The target is an ArsR family transcriptional regulator.

Target sequence: MPLSRAQRPLYEIKANLFKGLAHPFRIRILELLSAAPEVSVASLQQETELEASHLSQHLAVLRRHHLVISERRGSHVYYRLADRRTAELLAVARELLIGILSAENDLLGDAEDLPALPGAPSEPVESPSAEPASTGAGA

Starting binder sequence: MEELLRDFVDLAVRLRLNPDERAEMAIVFFAEYNEQKDDDGYFSEEEFKRFLREGSAEYERRMAQ

A model of the two together, with the target as the first chain:
């Protein structure tokens, strides 16, 4: 039976869920929400250091993907994970990343005569040089 | 958008929100509004700033009455 638009295949729905996650600041927001039962919008703004418009945009995306919900209490609004299993997903992703980085560190530790690695932070540079690397957000 | 602005100002007046509280609340109103759009759409920073500016101007007009 062909699938209708109303009955999308699960792998497509799963990919769409990951689109909601795929930004560094959205991961950061979700991490903050994973660490507490709820977080005020003021705290989210403070911890992310995002301008108001950018925070608003990321919260809109997170809400659209059903990853967060909010509750207004007087003059303040609190956000929380729509489902705490999002925190479990992030924890597994963290463990995967730690494994990847540990393997890279083992290789670097075994090769003590490595040339200088690009992107190492530290030096003030008087002449222009390549921009310092910053983590790119996945789309 | 005019309905969103009216709802925002009505709330701000009812709660007597100061400028920081109005900015904080605008984040939420604009996020909820843009959640409803069909695109994973970006809205411009200028749209947000205009919303907050116009809402605050109307707030001040109503509080002066």
């Amino acid at each position: 039976m062909p699938l209708s638009r109303a009955q999308r295949p699960l792998y497509e729905i799963k990919a769409n869920l990951f689109k909601g996650l795929a930004h560094p600041f959205r991961i950061r927001i979700l991490e903050l929400l994973s660490a507490a039962p709820e977080v005020s919008v003021a705290s989210l703004q403070q911890e992310t250091e995002l301008e108001a418009s950018h925070l608003s945009q990321h919260l809109a995306v997170l809400r659209r993907h059903h990853l967060v919900i909010s509750e207004r209490r007087g003059s303040h609004v609190y956000y929380r994970l729509a489902d705490r299993r999002t925190a479990e997903l992030l924890a597994v992703a963290r463990e995967l990343l730690i494994g990847i980085l540990s393997a890279e560190n083992d290789l670097l530790g075994d090769a003590e005569d490595l040339p200088a690695l690009p992107g190492a932070p530290s030096e003030p540079v008087e002449s222009p040089s390549a921009e310092p690397a910053s983590t790119g957000a996945g789309a | 958008m005019e309905e969103l602005l009216r709802d925002f100002v009505d709330l701000a007046v009812r709660l007597r929100l100061n400028p920081d509280e109005r900015a904080e609340m605008a984040i939420v109103f604009f996020a909820e509004y843009n959640e409803q759009k069909d695109d994973d759409g970006y809205f411009s920073e200028e749209e947000f700033k205009r919303f907050l500016r116009e809402g605050s101007a109307e707030y001040e007009r109503r509080m002066a009455q």

All structures here are computational predictions, and each outcome comes from scoring the modelled interface, not from measurement.

## Candidate 1

With the binder mutations M25F+I27M+D39Y, the modelled interface deteriorates sharply from the starting design, the initial baseline. In that design's helix 2, M25 lies against target R72, S75 and V77, while I27 nestles among target V41, A52, L55 and S56. Loop residue D39 only grazes target R64. The candidate cannot be placed reliably on the target. Reshaping the hydrophobic side chains may spoil their fit, but no mutation is tested alone.

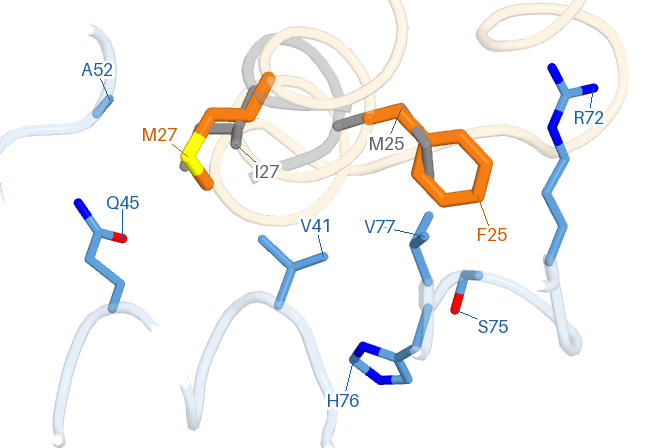
I27M and M25F near target V41, A52, R72, S75 and V77, with old side chains gray, new ones orange and target residues blue. Here and below, any dashes link polar atoms that lie close in one sampled model; the text goes by what most predictions agree on, which may be fewer bonds.

## Candidate 2

E21F+F30V+E32W, all in helix 2, is far inferior by the score. In the baseline, E21 hydrogen-bonds to target S75, F30 brushes target S56, and E32 rests against target R63. No dependable binding mode emerges for the candidate. Exchanging glutamates for bulky aromatics may suit these polar neighbours poorly, although F30V could also contribute.

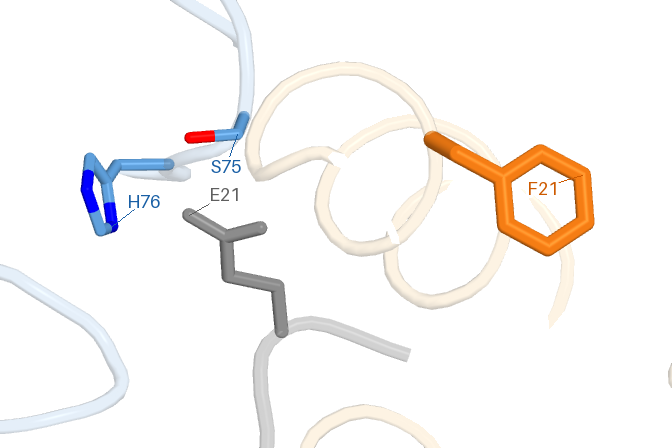
E21F beside target S75 and H76, with the candidate laid onto the baseline pose.

## Candidate 3

F43I+E45D leaves the modelled interface essentially unchanged. Loop residue F43 covers target S53, S56 and Q57, whereas the smaller isoleucine keeps only Q57 and adds a backbone hydrogen bond to it. In helix 3, D45 hydrogen-bonds to target S53 but remains near the like charge of target E51. Some packing is lost elsewhere, so gains and losses may cancel. The baseline stays.

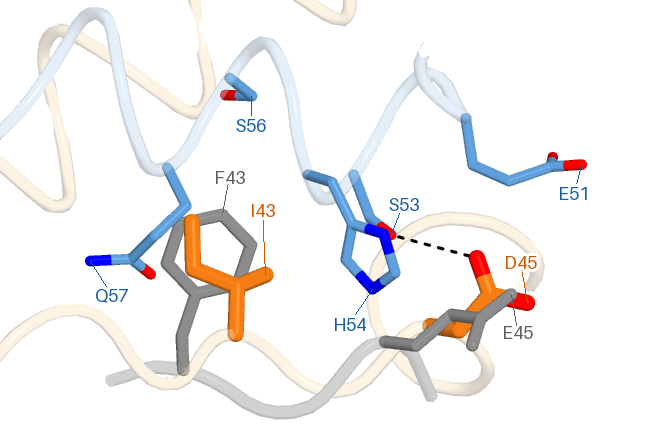
F43I and E45D near target E51, S53, S56 and Q57.

## Candidate 4

L17M+E21D+Y42F scores about level with the baseline and is not kept. In the loops, M17 touches target S75 as leucine does, and F42 remains peripheral to target Q57. The shorter D21 still meets target S75 but loses the hydrogen bond, while binder L15 gains contact with target G74. These conservative exchanges appear to be tolerated together.

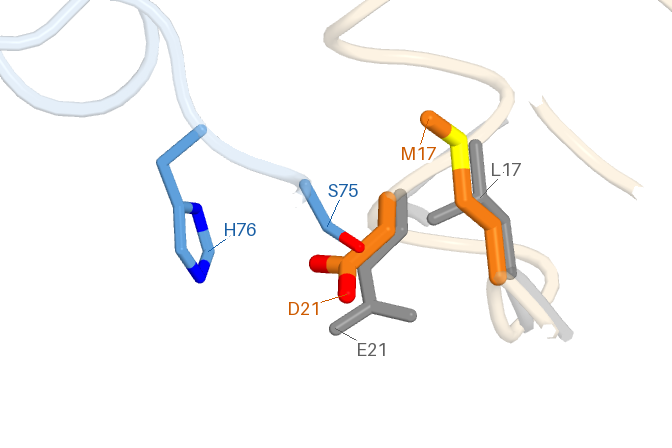
E21D and L17M beside target S75 and H76.

## Candidate 5

G41Y makes no appreciable difference to the score. The loop glycine has no lasting target contact, whereas tyrosine hydrogen-bonds through its backbone to target Q57. Meanwhile, target R72 trades packing with binder L11 and M25 for packing with F29 and a salt bridge to E32, which leaves target R63. Contacts seem to be redistributed without net benefit, and the baseline stands.

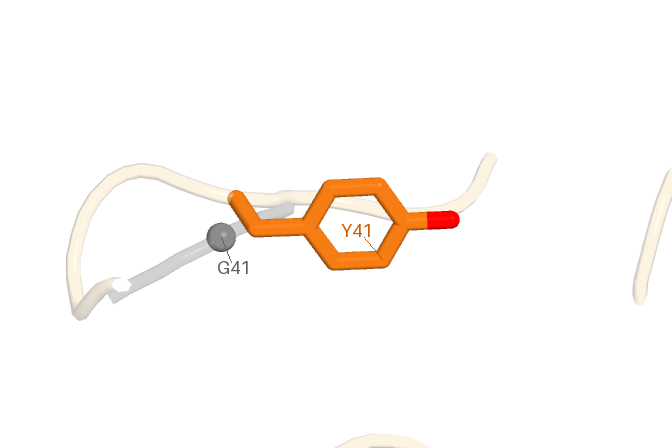
G41Y, with no target residue close enough to be drawn.

## Candidate 6

With L11E+A23H+N34L, the modelled interface improves, and this candidate becomes the baseline. In helix 2, N34 scarcely reaches target A60, but leucine settles against target S56 and Q57 and makes a backbone hydrogen bond to target R64. H23 comes within marginal reach of target Q45 and A52, where alanine has no steady contact. In helix 1, E11 gives up most of leucine's packing against target R72, which now forms a salt bridge with binder E32.

The added packing by L34 plausibly outweighs losses around binder A31, though the mutations' contributions cannot be separated.

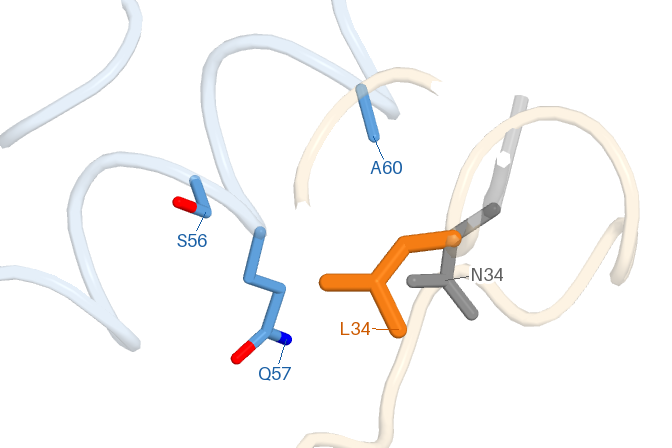
N34L near target S56, Q57 and A60.

## Candidate 7

E32W+E45L is far inferior to the new baseline by the score. The mutations remove the carboxylates that link E32 to target R72 by a salt bridge and E45 to target S53 by a hydrogen bond, and the binder's placement becomes uncertain. Leucine should relieve repulsion from target E51, but the lost polar interactions or the bulk of tryptophan apparently matter more.

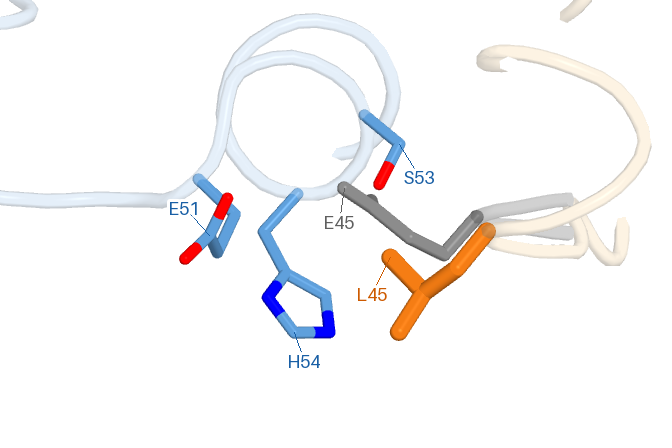
E45L near target E51, S53 and H54, with the candidate superimposed on the baseline pose.

## Candidate 8

G41Y is tried on the current baseline, and the modelled interface improves greatly. Where glycine only skims target Q57, tyrosine again makes a backbone hydrogen bond. This time the surrounding loop also engages target R64, through the backbone of K37 and a salt bridge from D39. Replacing flexible glycine may favor a loop shape that pays off only alongside the mutations of candidate 6. A mutation's value can thus depend on its background. G41Y is carried forward.

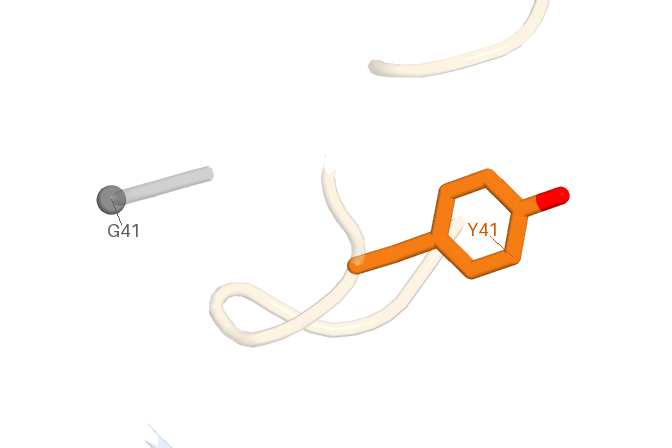
G41Y with the previous binder laid onto the new pose and no target residue near enough to be drawn.

## Candidate 9

The modelled interface deteriorates with F29K. In helix 2, the phenylalanine ring lies against target R72, a favorable pairing for arginine's flat, cationic group. Lysine instead brings a positive charge close to it, and binder L15 loses touch with target G74. Repulsion and lost packing are the likely costs, so F29 stays.

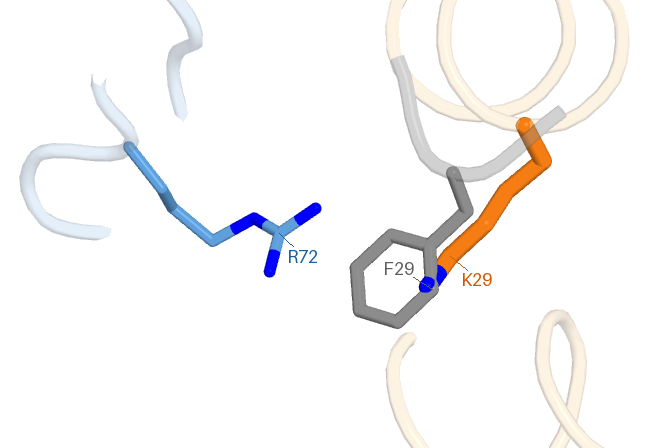
F29K beside target R72.

## Candidate 10

By the score, A31M is inferior to the baseline. Alanine in helix 2 touches target S56, while methionine extends to target L59, A60 and R63 as well. However, binder V28 loses target V41, and binder E35 loses target A60. The longer side chain may wedge its neighbours away, so extra contact at one position need not help the whole interface.

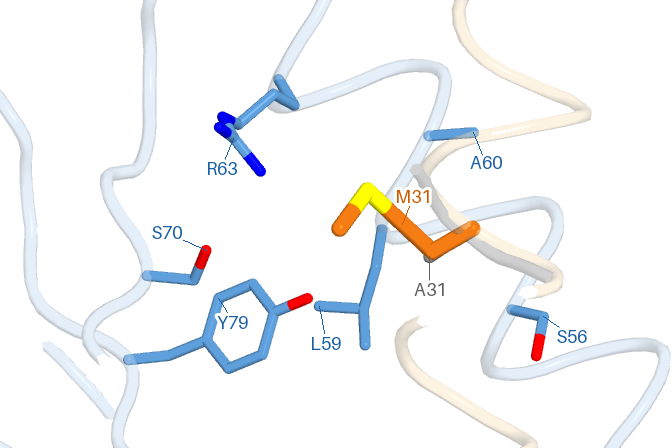
A31M among target S56, L59, A60, R63 and Y79.

## Candidate 11

E21D+F43W+S44T causes the modelled interface to deteriorate. D21 preserves glutamate's packing and hydrogen bond with target S75, and loop positions 43 and 44 remain at the fringe of target S53. Binder Y42 even gains packing against target Q57. The contacts do not explain the decline.

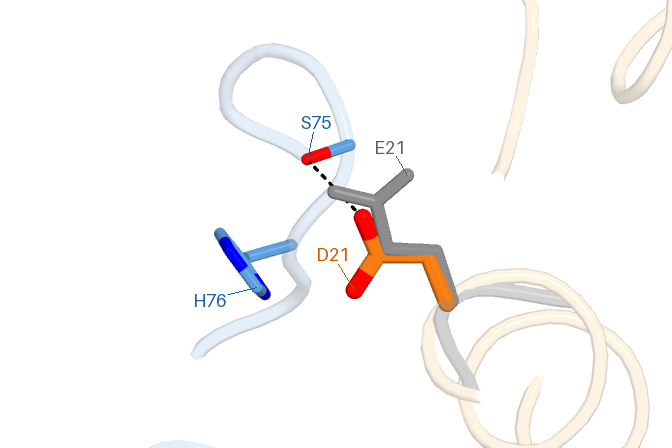
E21D beside target S75 and H76.

## Candidate 12

V28F+A31I proves far inferior by the score. V28 fits against target V41 and V77, whereas phenylalanine keeps V77 but exchanges V41 for target R72. I31 reaches beyond target S56 to L59, A60 and Y79. Nearby, binder I27 loses its contact with target L55 and its backbone hydrogen bond to target S56. As with A31M, added bulk on this face seems to unseat helix 2.

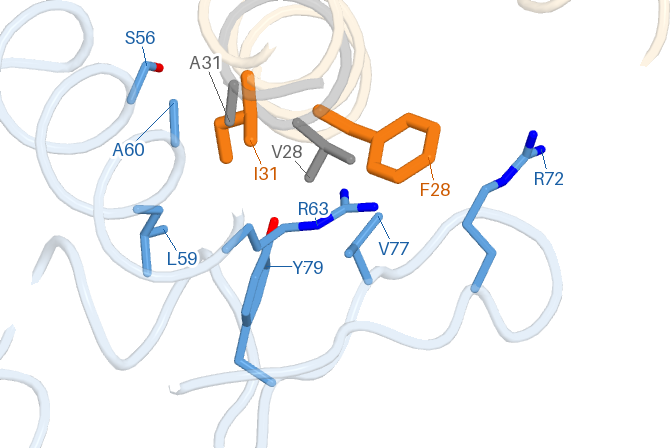
A31I and V28F near target S56, L59, A60, R72, V77 and Y79.

## Candidate 13

With F29M+L34M, the modelled interface deteriorates severely. M29 retains little of the ring's contact with target R72. M34 keeps target Q57 but loses target S56 and the backbone hydrogen bond to target R64, and binder E35 gives up contacts with target A60 and R64. Both replacements are hydrophobic, which suggests that shape matters at one or both positions.

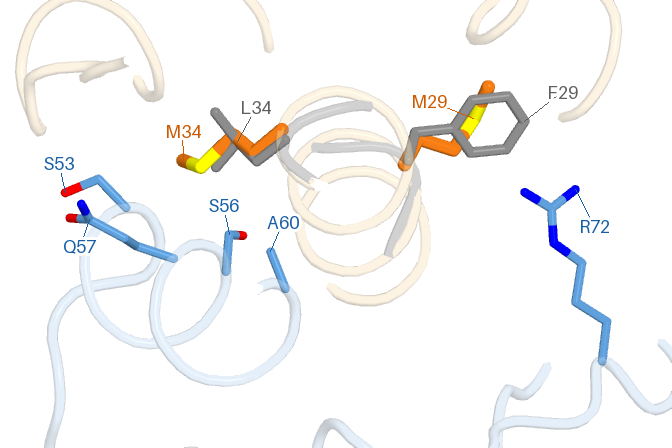
L34M and F29M near target S56, Q57, A60 and R72.

## Candidate 14

F30I+F43I is far superior by the score and becomes the baseline. In helix 2, I30 sits against target S56, which phenylalanine only brushes. Loop position 43 stays marginal to target S53. A closer fit at position 30 is a reasonable inference, particularly as F43I accompanies no gain in candidate 3. Neither mutation is isolated, however, and the contact change is modest for so large an effect.

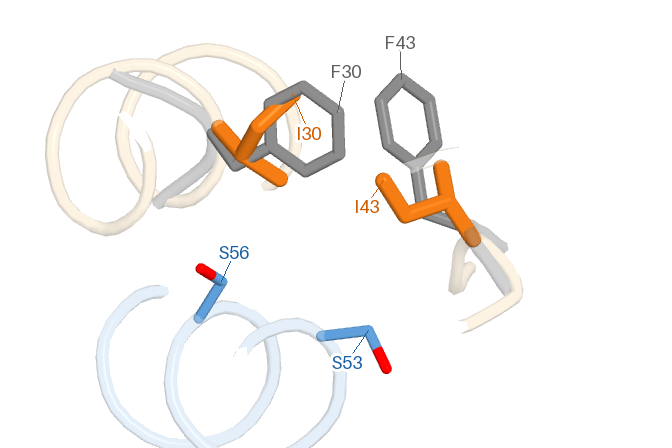
F30I and F43I near target S53 and S56.

## Candidate 15

After E24L, the modelled interface is about as good as before. The helix 2 glutamate hydrogen-bonds to target H76, while leucine instead leans on target V41 and A42. Hydrophobic packing appears to compensate for the lost polar bond at a site offering both kinds of partner. The baseline keeps E24.

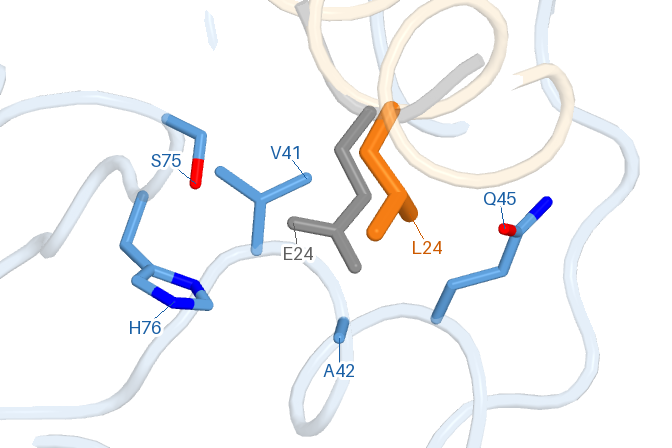
E24L near target V41, A42 and H76.

## Candidate 16

I27R makes the modelled interface deteriorate drastically. Isoleucine occupies the largely nonpolar patch of target V41, A52, L55 and S56, with a backbone hydrogen bond to that serine. With arginine, no trustworthy complex is predicted. This single mutation shows that position 27 is sensitive, probably because the patch offers neither room for a long side chain nor a partner for a buried charge.

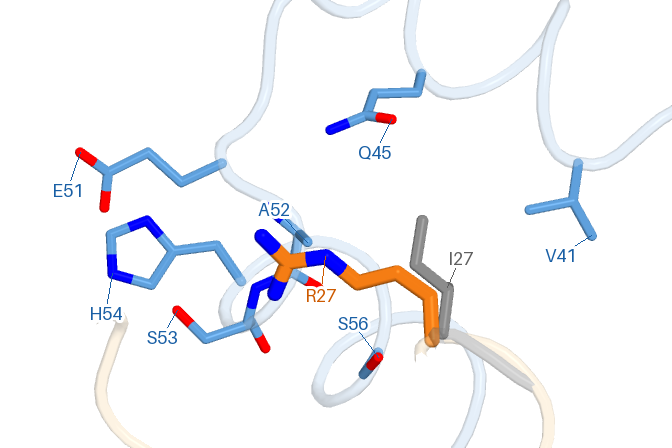
I27R near target V41, A52 and S56, with the candidate laid onto the baseline pose.

## Candidate 17

L17H+M25Y+D39N is far inferior by the score. In the baseline, L17 touches target S75 and M25 touches target V77. D39 lies against target V61 and H65, hydrogen-bonds to that histidine and forms a salt bridge with target R64. The candidate has no reliable placement. Neutral asparagine cannot keep the salt bridge, and the new rings may fit poorly, but the cause remains unresolved.

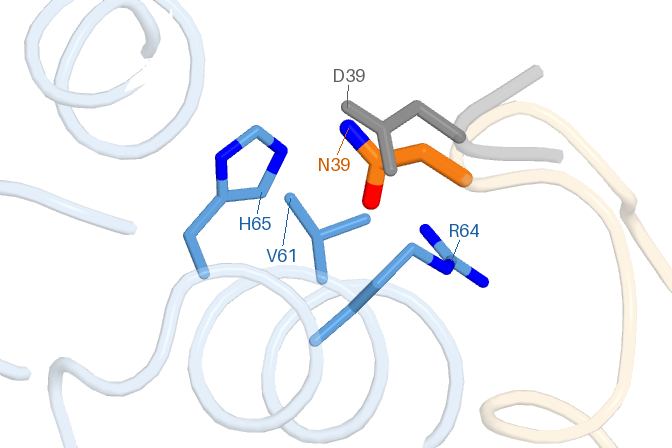
D39N near target V61, R64 and H65, with the candidate superimposed on the baseline pose.

## The resulting design

The best design overall is candidate 14, which carries L11E+A23H+F30I+N34L+G41Y+F43I. It is far superior to the start by the score, and its interface is predicted with confidence.

Final binder sequence: MEELLRDFVDEAVRLRLNPDERHEMAIVFIAEYLEQKDDDYYISEEEFKRFLREGSAEYERRMAQ

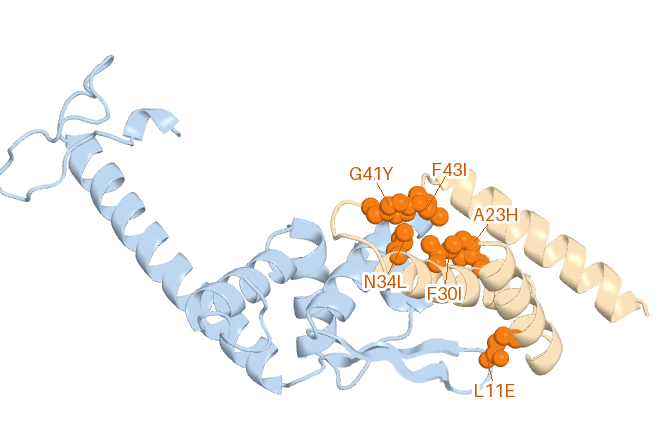
The whole final complex, with the target pale blue, the binder pale orange and side chains that differ from the start as orange spheres.

The predictions favor a binder whose helix 2 presents closely fitting hydrophobic side chains: I27 against target V41, A52 and L55, V28 against target V77, and I30, a small A31 and L34 around target S56.

Around this core, they favor partners suited to the target's arginines. Target R72 takes the aromatic F29 and the acidic E11 and E32, target R63 pairs with E35, and target R64 pairs with D39. Tyrosine is preferred to glycine at binder position 41 once L11E+A23H+N34L is present. Binder E21, H23 and E45 supply hydrogen bonds to target S75, Q45 and S53, respectively, while position 24 accepts glutamate or leucine.

The predictions argue most directly against positive charge at binder positions 27 and 29 and extra bulk at 31. Aromatics at 25, 28 or 32 and loss of the acid at 39 also look unfavorable, although those changes appear only in combination with other mutations.